# Designing a minibinder for a peptidoglycan-binding domain-containing protein

The target is a peptidoglycan-binding domain-containing protein from Nocardiopsaceae.

Target sequence: MVGLKLNDTGERVKYLQELLTFAGFPPGAIDGVYGARTADAVLDCRRSEGSNATSGNSITGAAAKQILTAFVRRVPR

Starting binder: SEEEERELLKKLISLIRKLLLFFFGEDEDIVAKFTEKVKNSDNPFSFIYKFLSKIISFFENADDDEDEVNFDEVQKEVEKLIDELA

Modelled complex:
Amino acid sequence: MVGLKLNDTGERVKYLQELLTFAGFPPGAIDGVYGARTADAVLDCRRSEGSNATSGNSITGAAAKQILTAFVRRVPR
Amino acid sequence: SEEEERELLKKLISLIRKLLLFFFGEDEDIVAKFTEKVKNSDNPFSFIYKFLSKIISFFENADDDEDEVNFDEVQKEVEKLIDELA
């Protein structure tokens, strides 16, 4: 999922959307389209992890870490 | 409830299966190995939590100025992790 960006499409984008939904930051439909709603969900998720990010338009290594961390918080211990 | 926990476990396994497919392409052998180890675990949620926490540690040095993660290194460490958590 690192390297995905606004306007990307495909199964990797669907997976990103599934992770965001599970983490509590639903991007709307899991349609495989990295649109503005997906970008907003990425930003919200990153900020919930303490990031100073200003947009969710791409998935950097830091973004991937923050999204996965939010996902893990939903796993029962 | 136990039913809610079973459904959550199924969802987590599904998400992690897709994660492994991203690391290993469509290598079903590694996915099957992960699934077997979760099923054989005394505490599947604890196994999953430990597994994911280790995956996250591979990103410890990631930042916004670096768009690339060394996926070959991540893949190697994931294979090692599945074998170690047996």
């Amino acid at each position: 999922m690192v390297g995905l960006k606004l306007n990307d499409t495909g199964e990797r984008v669907k997976y990103l959307q599934e992770l965001l939904t599970f983490a509590g930051f639903p991007p709307g439909a899991i349609d495989g389209v990295y649109g503005a709603r997906t970008a907003d969900a990425v930003l919200d998720c990153r900020r919930s992890e303490g990031s100073n990010a200003t947009s969710g338009n791409s998935i950097t290594g830091a973004a991937a870490k923050q999204i996965l961390t939010a996902f893990v918080r939903r796993v029962p211990r | 409830s136990e039913e809610e926990e079973r459904e959550l476990l199924k969802k987590l396994i599904s998400l992690i299966r897709k994660l492994l497919l991203f690391f290993f392409g469509e290598d079903e052998d590694i996915v099957a190995k992960f699934t077997e180890k979760v099923k054989n675990s005394d505490n599947p949620f604890s196994f999953i939590y430990k597994f994911l926490s280790k995956i996250i540690s591979f990103f410890e040095n990631a930042d916004d100025d670096e768009d690339e993660v060394n996926f070959d290194e991540v893949q190697k460490e994931v294979e090692k992790l599945i074998d170690e958590l047996a």

All structures and binding effects here are computed predictions, presumably reasonable but never measured.

## Helix 1 and the flanks of the interface

Round 1. Does the binder edit F22L reduce binding?

Result: No, predicted binding increases greatly, and this becomes the working design. The binder's phenylalanine rests against target R12 and Y15. Leucine keeps both, reaches target V2 and L16, and adds a backbone hydrogen bond to R12. The pose also shifts, suggesting that the smaller side chain lets helix 1 settle more snugly.

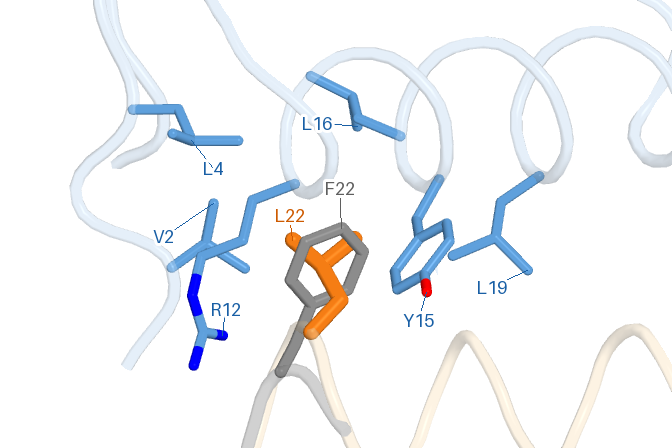
F22L near target V2, L4, R12, Y15, L16 and L19 (blue), with the old side chain (gray) overlaid on the pose of the new one (orange). Each close-up shows one of several predicted models, with close polar atoms joined by dashes; the description keeps to bonds found in a majority of the models.

Round 2. What happens to affinity when Y49R and Q75K are introduced?

Result: Predicted affinity holds about steady, and neither edit is kept. On helix 3, binder Y49 lies against target V72 and R77. Arginine hydrogen-bonds to the backbone of target V72 and V75, but its positive charge near R77 may offset that gain. On helix 4, binder Q75 only grazes target M1, and lysine finds no lasting partner.

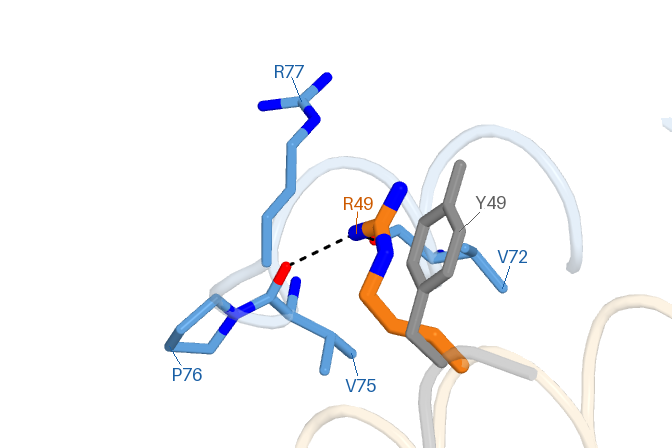
Y49R beside target V72, V75, P76 and R77.

Round 3. Is binding gained or reduced with K11W and A62Y?

Result: Greatly reduced in the prediction, so both are dropped. On helix 1, binder W11 reaches target F22, where lysine had no steady contact. In the binder's loop, Y62 loses alanine's faint touch on target A62 and K65. Binder L12 also leaves target F22 and F71, so the added bulk may disturb existing packing.

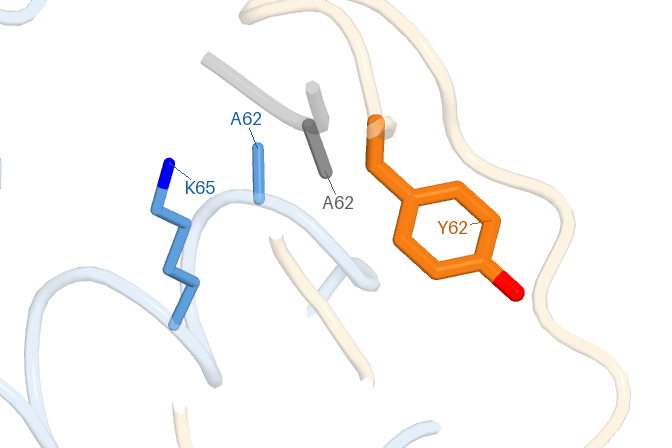
The binder's A62Y with target A62 and K65.

Round 4. Do L8I and L21W reduce binding?

Result: Yes, modelled binding drops, and the working design stands. On helix 1, binder I8 keeps target P76 but loses F22. Binder W21 spreads over target E11, R12 and Y15, without leucine's backbone hydrogen bond to R12. Neighbouring binder L22 loses target L16, perhaps because the large ring crowds it.

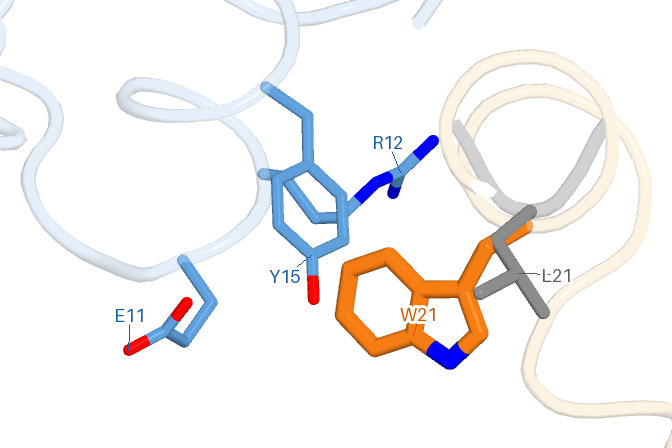
L21W beside target E11, R12 and Y15.

## The hydrophobic face of helix 1

Round 5. How does affinity respond to L19M and E60N?

Result: It is predicted to stay about level, and neither edit is kept. Binder L19 touches target L19, L68 and F71, whereas methionine here lies against target Y15. Binder loop position 60 keeps its backbone hydrogen bond to target K65 with either side chain.

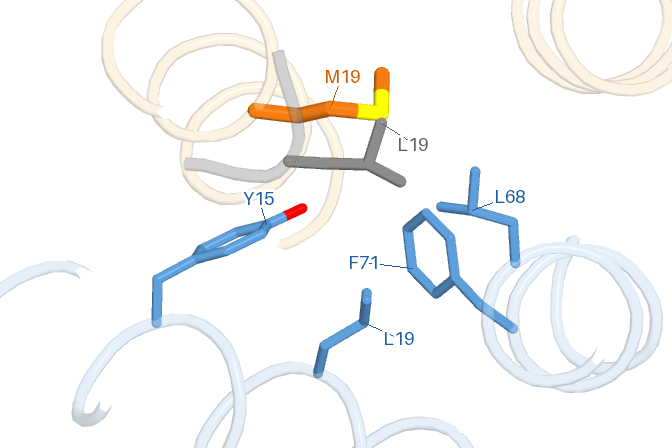
The binder's L19M with target Y15, L19, L68 and F71.

Round 6. Is binding gained or reduced with L8G, I16R and L19V?

Result: Predicted binding is greatly reduced, and all are discarded. Beforehand, binder L8 covers target F22 and P76, while binder I16 and L19 both meet target F71. The edited binder cannot be placed reliably, so its contacts are unknown. Plausibly, glycine loosens the helix, arginine brings charge into a greasy patch, or valine reaches too little of it.

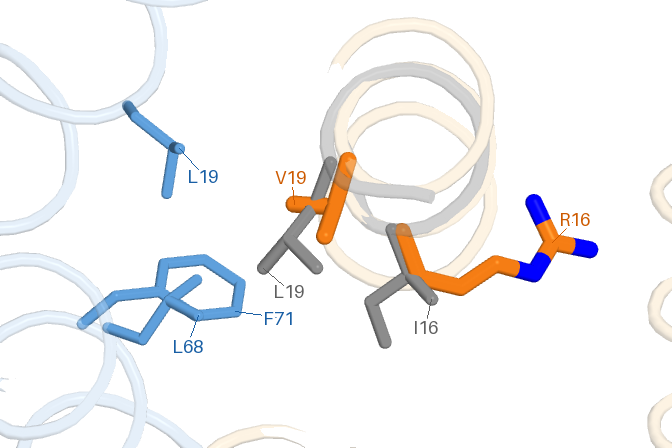
The binder's L19V and I16R with target L19, L68 and F71.

Round 7. Do I16V and L19M reduce binding?

Result: No, computed binding increases, and both enter the working design. Binder V16 only brushes target F71, which isoleucine pressed against. Binder M19 gives up that ring but keeps target L19 and L68, and binder L22 and F23 gain target M1. Subtle repacking may explain the improvement, though neither edit is tested alone.

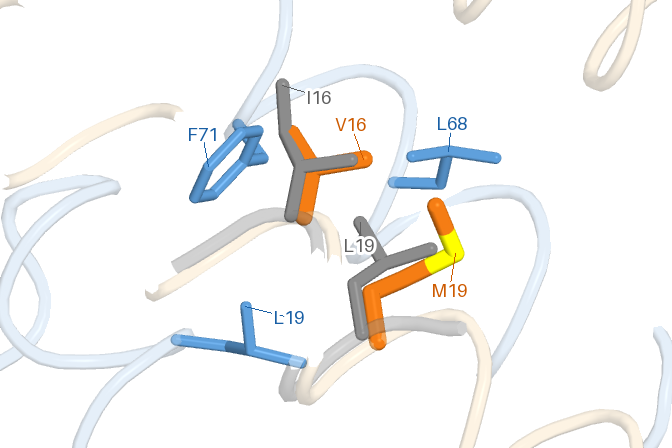
The binder's L19M and I16V with target L19, L68 and F71.

## Helix 3 and its neighbours

Round 8. What happens to affinity with L12V, E28T and Y49R?

Result: Predicted affinity rises, and all are carried forward. On helix 1, binder V12 keeps target F22 but loses F71 and V75, while binder V16 closes onto target F71. Binder loop position 28 has no steady contact either way. Binder R49 makes the same backbone hydrogen bonds as in round 2, which brought no gain, so it cannot simply take the credit.

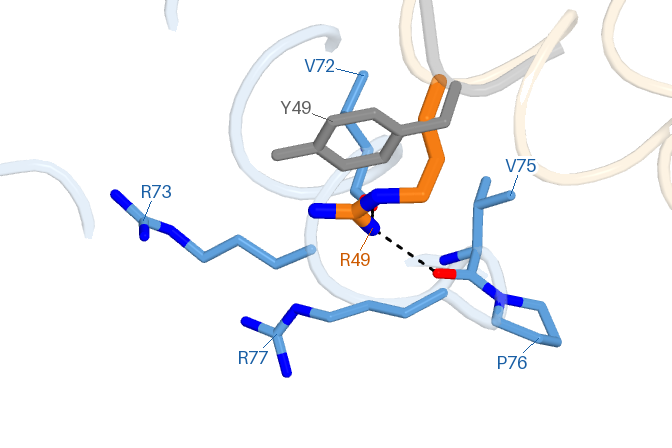
Y49R beside target V72, R73, V75, P76 and R77.

Round 9. Is binding gained or reduced with L21V and R49K?

Result: Neither; modelled binding is about the same, so the working design stays. Binder V21 sits against target Y15, which leucine only skimmed. Binder K49 preserves arginine's hydrogen bonds to the backbone of target V72 and V75, suggesting that either long donor can serve.

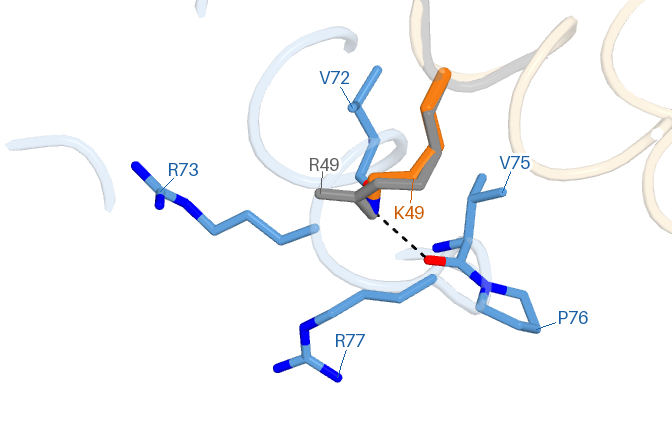
R49K beside target V72, R73, V75, P76 and R77.

Round 10. Do L15M, I56E and V69S reduce binding?

Result: Yes, predicted binding falls sharply, and none is kept. Binder M15 retains leucine's partners. Binder I56 spans target K65, L68, T69 and V72; glutamate hydrogen-bonds to T69 but loses K65 and V72. In the binder's loop, S69 loses valine's contact with target G61. Replacing nonpolar packing with polar groups is a likely cost.

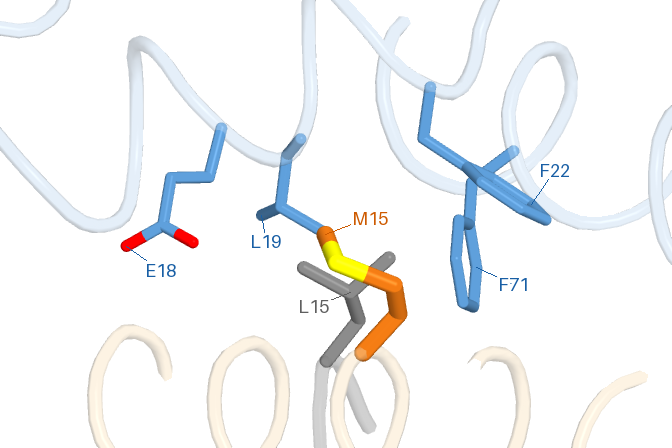
L15M beside target E18, L19, F22 and F71.

Round 11. How does affinity change with I56V and F59E?

Result: Computed affinity falls steeply, and both are dropped. The shorter binder V56 no longer reaches target T69 or V72. Binder E59 still touches target K65 and adds a backbone hydrogen bond, but lacks phenylalanine's broad nonpolar face. Salt bridges from binder D63 and D65 to target K65 and R46, respectively, also vanish and may add to the loss.

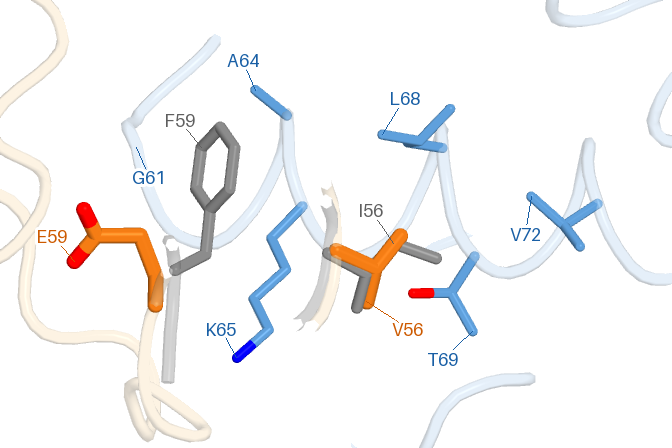
I56V and F59E with target G61, A64, K65, L68, T69 and V72.

## The loop after helix 3 and the surrounding helices

Round 12. Is binding gained or reduced with M19I, A62L and V69I?

Result: Reduced in the prediction, so none is kept. Binder I19 adds target F71 to methionine's partners, binder L62 reaches target G61, and binder I69 stays on G61. However, binder I56 leaves target V72, and binder E60 and D63 lose their bonds to target K65. The bulkier loop residues may displace these contacts.

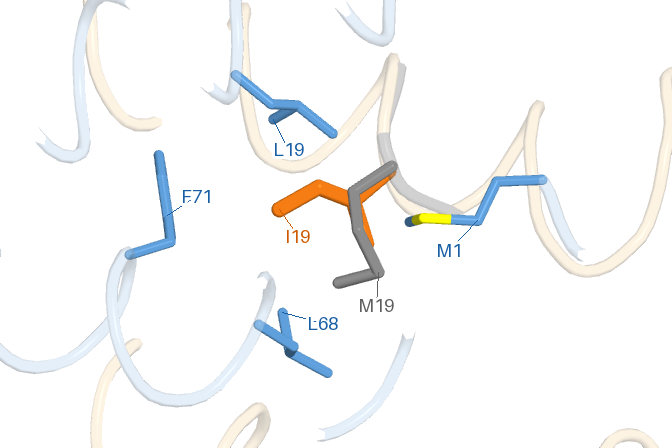
M19I with target M1, L19, L68 and F71.

Round 13. Does E36R reduce binding?

Result: No, predicted binding holds, and the edit is not adopted. This position on binder helix 2 has no steady target contact with either residue, which probably explains why reversing its charge matters little.

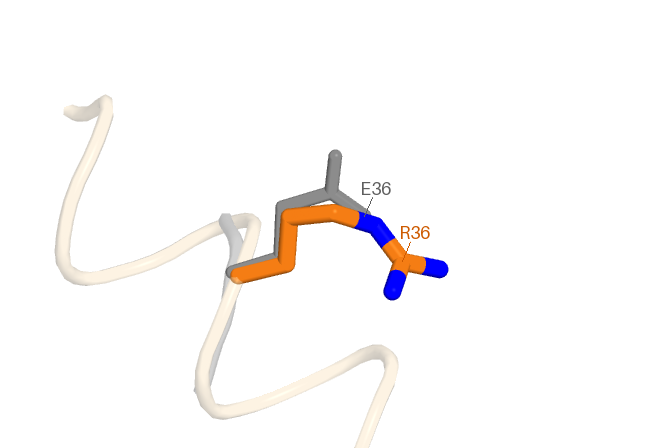
E36R, with no target residue close enough to draw.

Round 14. What happens to affinity when L22F and A62K are introduced?

Result: Modelled affinity falls greatly, and both are discarded. Binder F22 keeps target R12 and Y15 but loses leucine's packing and backbone hydrogen bond with target M1. Binder K62 loses even alanine's light contacts. This mirrors round 1 and points to position 22, although the lysine may contribute.

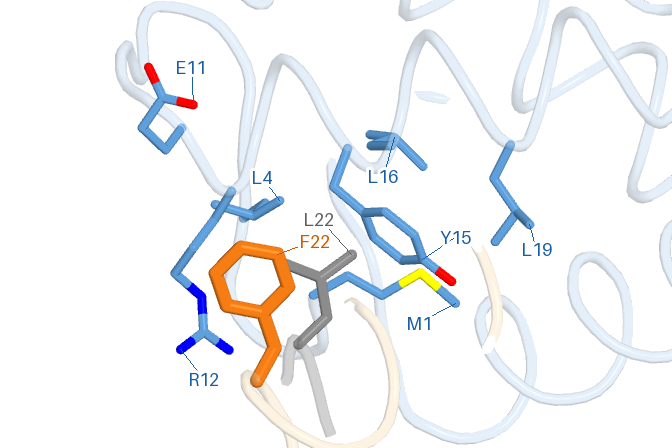
L22F with target M1, L4, E11, R12, Y15, L16 and L19.

Round 15. Is binding gained or reduced with R49N and D65T?

Result: Predicted binding is reduced, so the working design stands. Binder N49 hydrogen-bonds to the backbone of target P76 instead of V72 and V75, and lacks arginine's packing. Binder T65 forfeits aspartate's salt bridge with target R46 and hydrogen bond to target T60. Shorter reach or lost charge pairing could each be responsible.

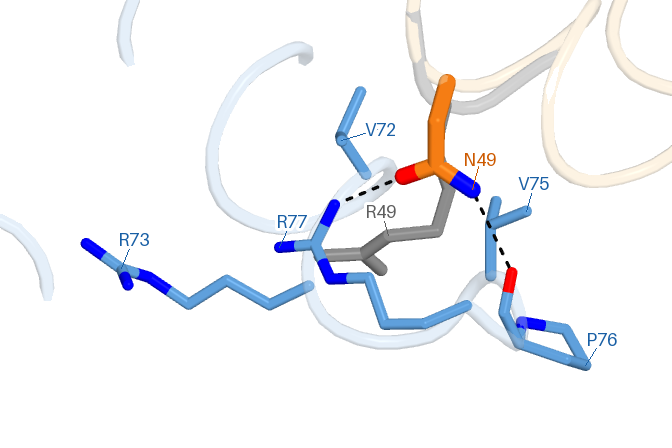
R49N beside target V72, R73, V75, P76 and R77.

Round 16. Do E60R and D64S reduce binding?

Result: No, computed binding increases, and both are kept. Binder R60 retains glutamate's backbone hydrogen bond to target K65, and binder S64, like aspartate, only grazes target A62. Binder F71 gains target G61, but the contacts do not clearly explain the improvement.

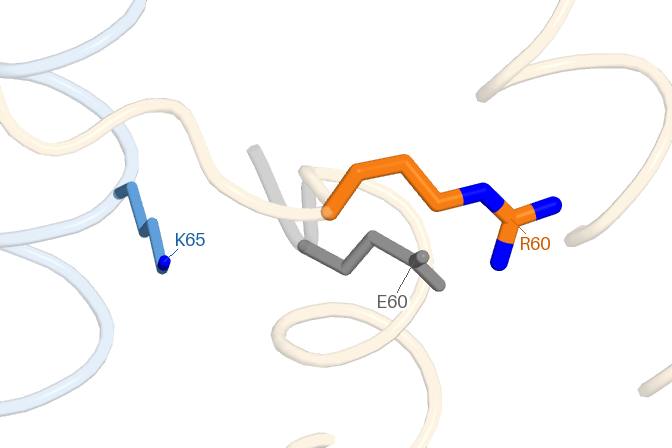
E60R beside target K65.

## What the target wants from a binder

The best design carries L12V, I16V, L19M, F22L, E28T, Y49R, E60R and D64S. It is predicted to bind far better than the start, with a confidently modelled interface.

Final binder: SEEEERELLKKVISLVRKMLLLFFGEDTDIVAKFTEKVKNSDNPFSFIRKFLSKIISFFRNADSDEDEVNFDEVQKEVEKLIDELA

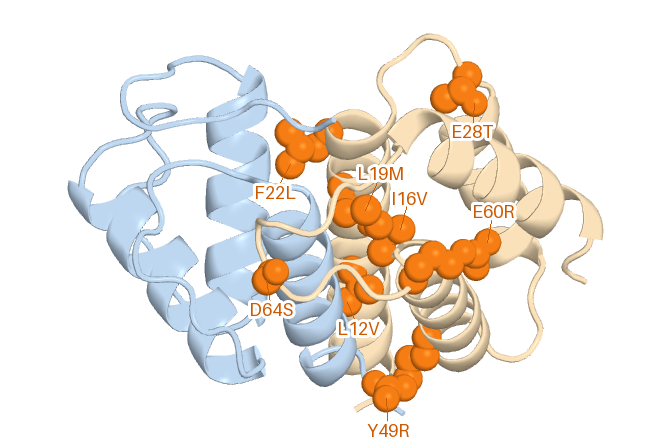
The final complex, with the target pale blue, the binder pale orange and side chains that differ from the start as orange spheres.

The predictions favor a nonpolar face on helix 1, where binder L8, V12, L15, V16 and M19 cover the patch around target L19, F22 and F71. The clearest preference is leucine over phenylalanine at binder position 22, beside target R12.

On helix 3, they favor hydrophobic binder L52, I56 and F59 along the target helix from K65 to V72. Binder position 49 suits a long hydrogen-bond donor, arginine or lysine. In the following loop, the favored design pairs binder D63 and D65 with target K65 and R46, and keeps binder A62 small and V69 nonpolar.

The predictions discourage charge at binder positions 16, 56 and 59, tryptophan at 11 and 21, glycine at 8, and larger residues at 62. These cautions all come from combined edits, so each one's individual cost remains uncertain.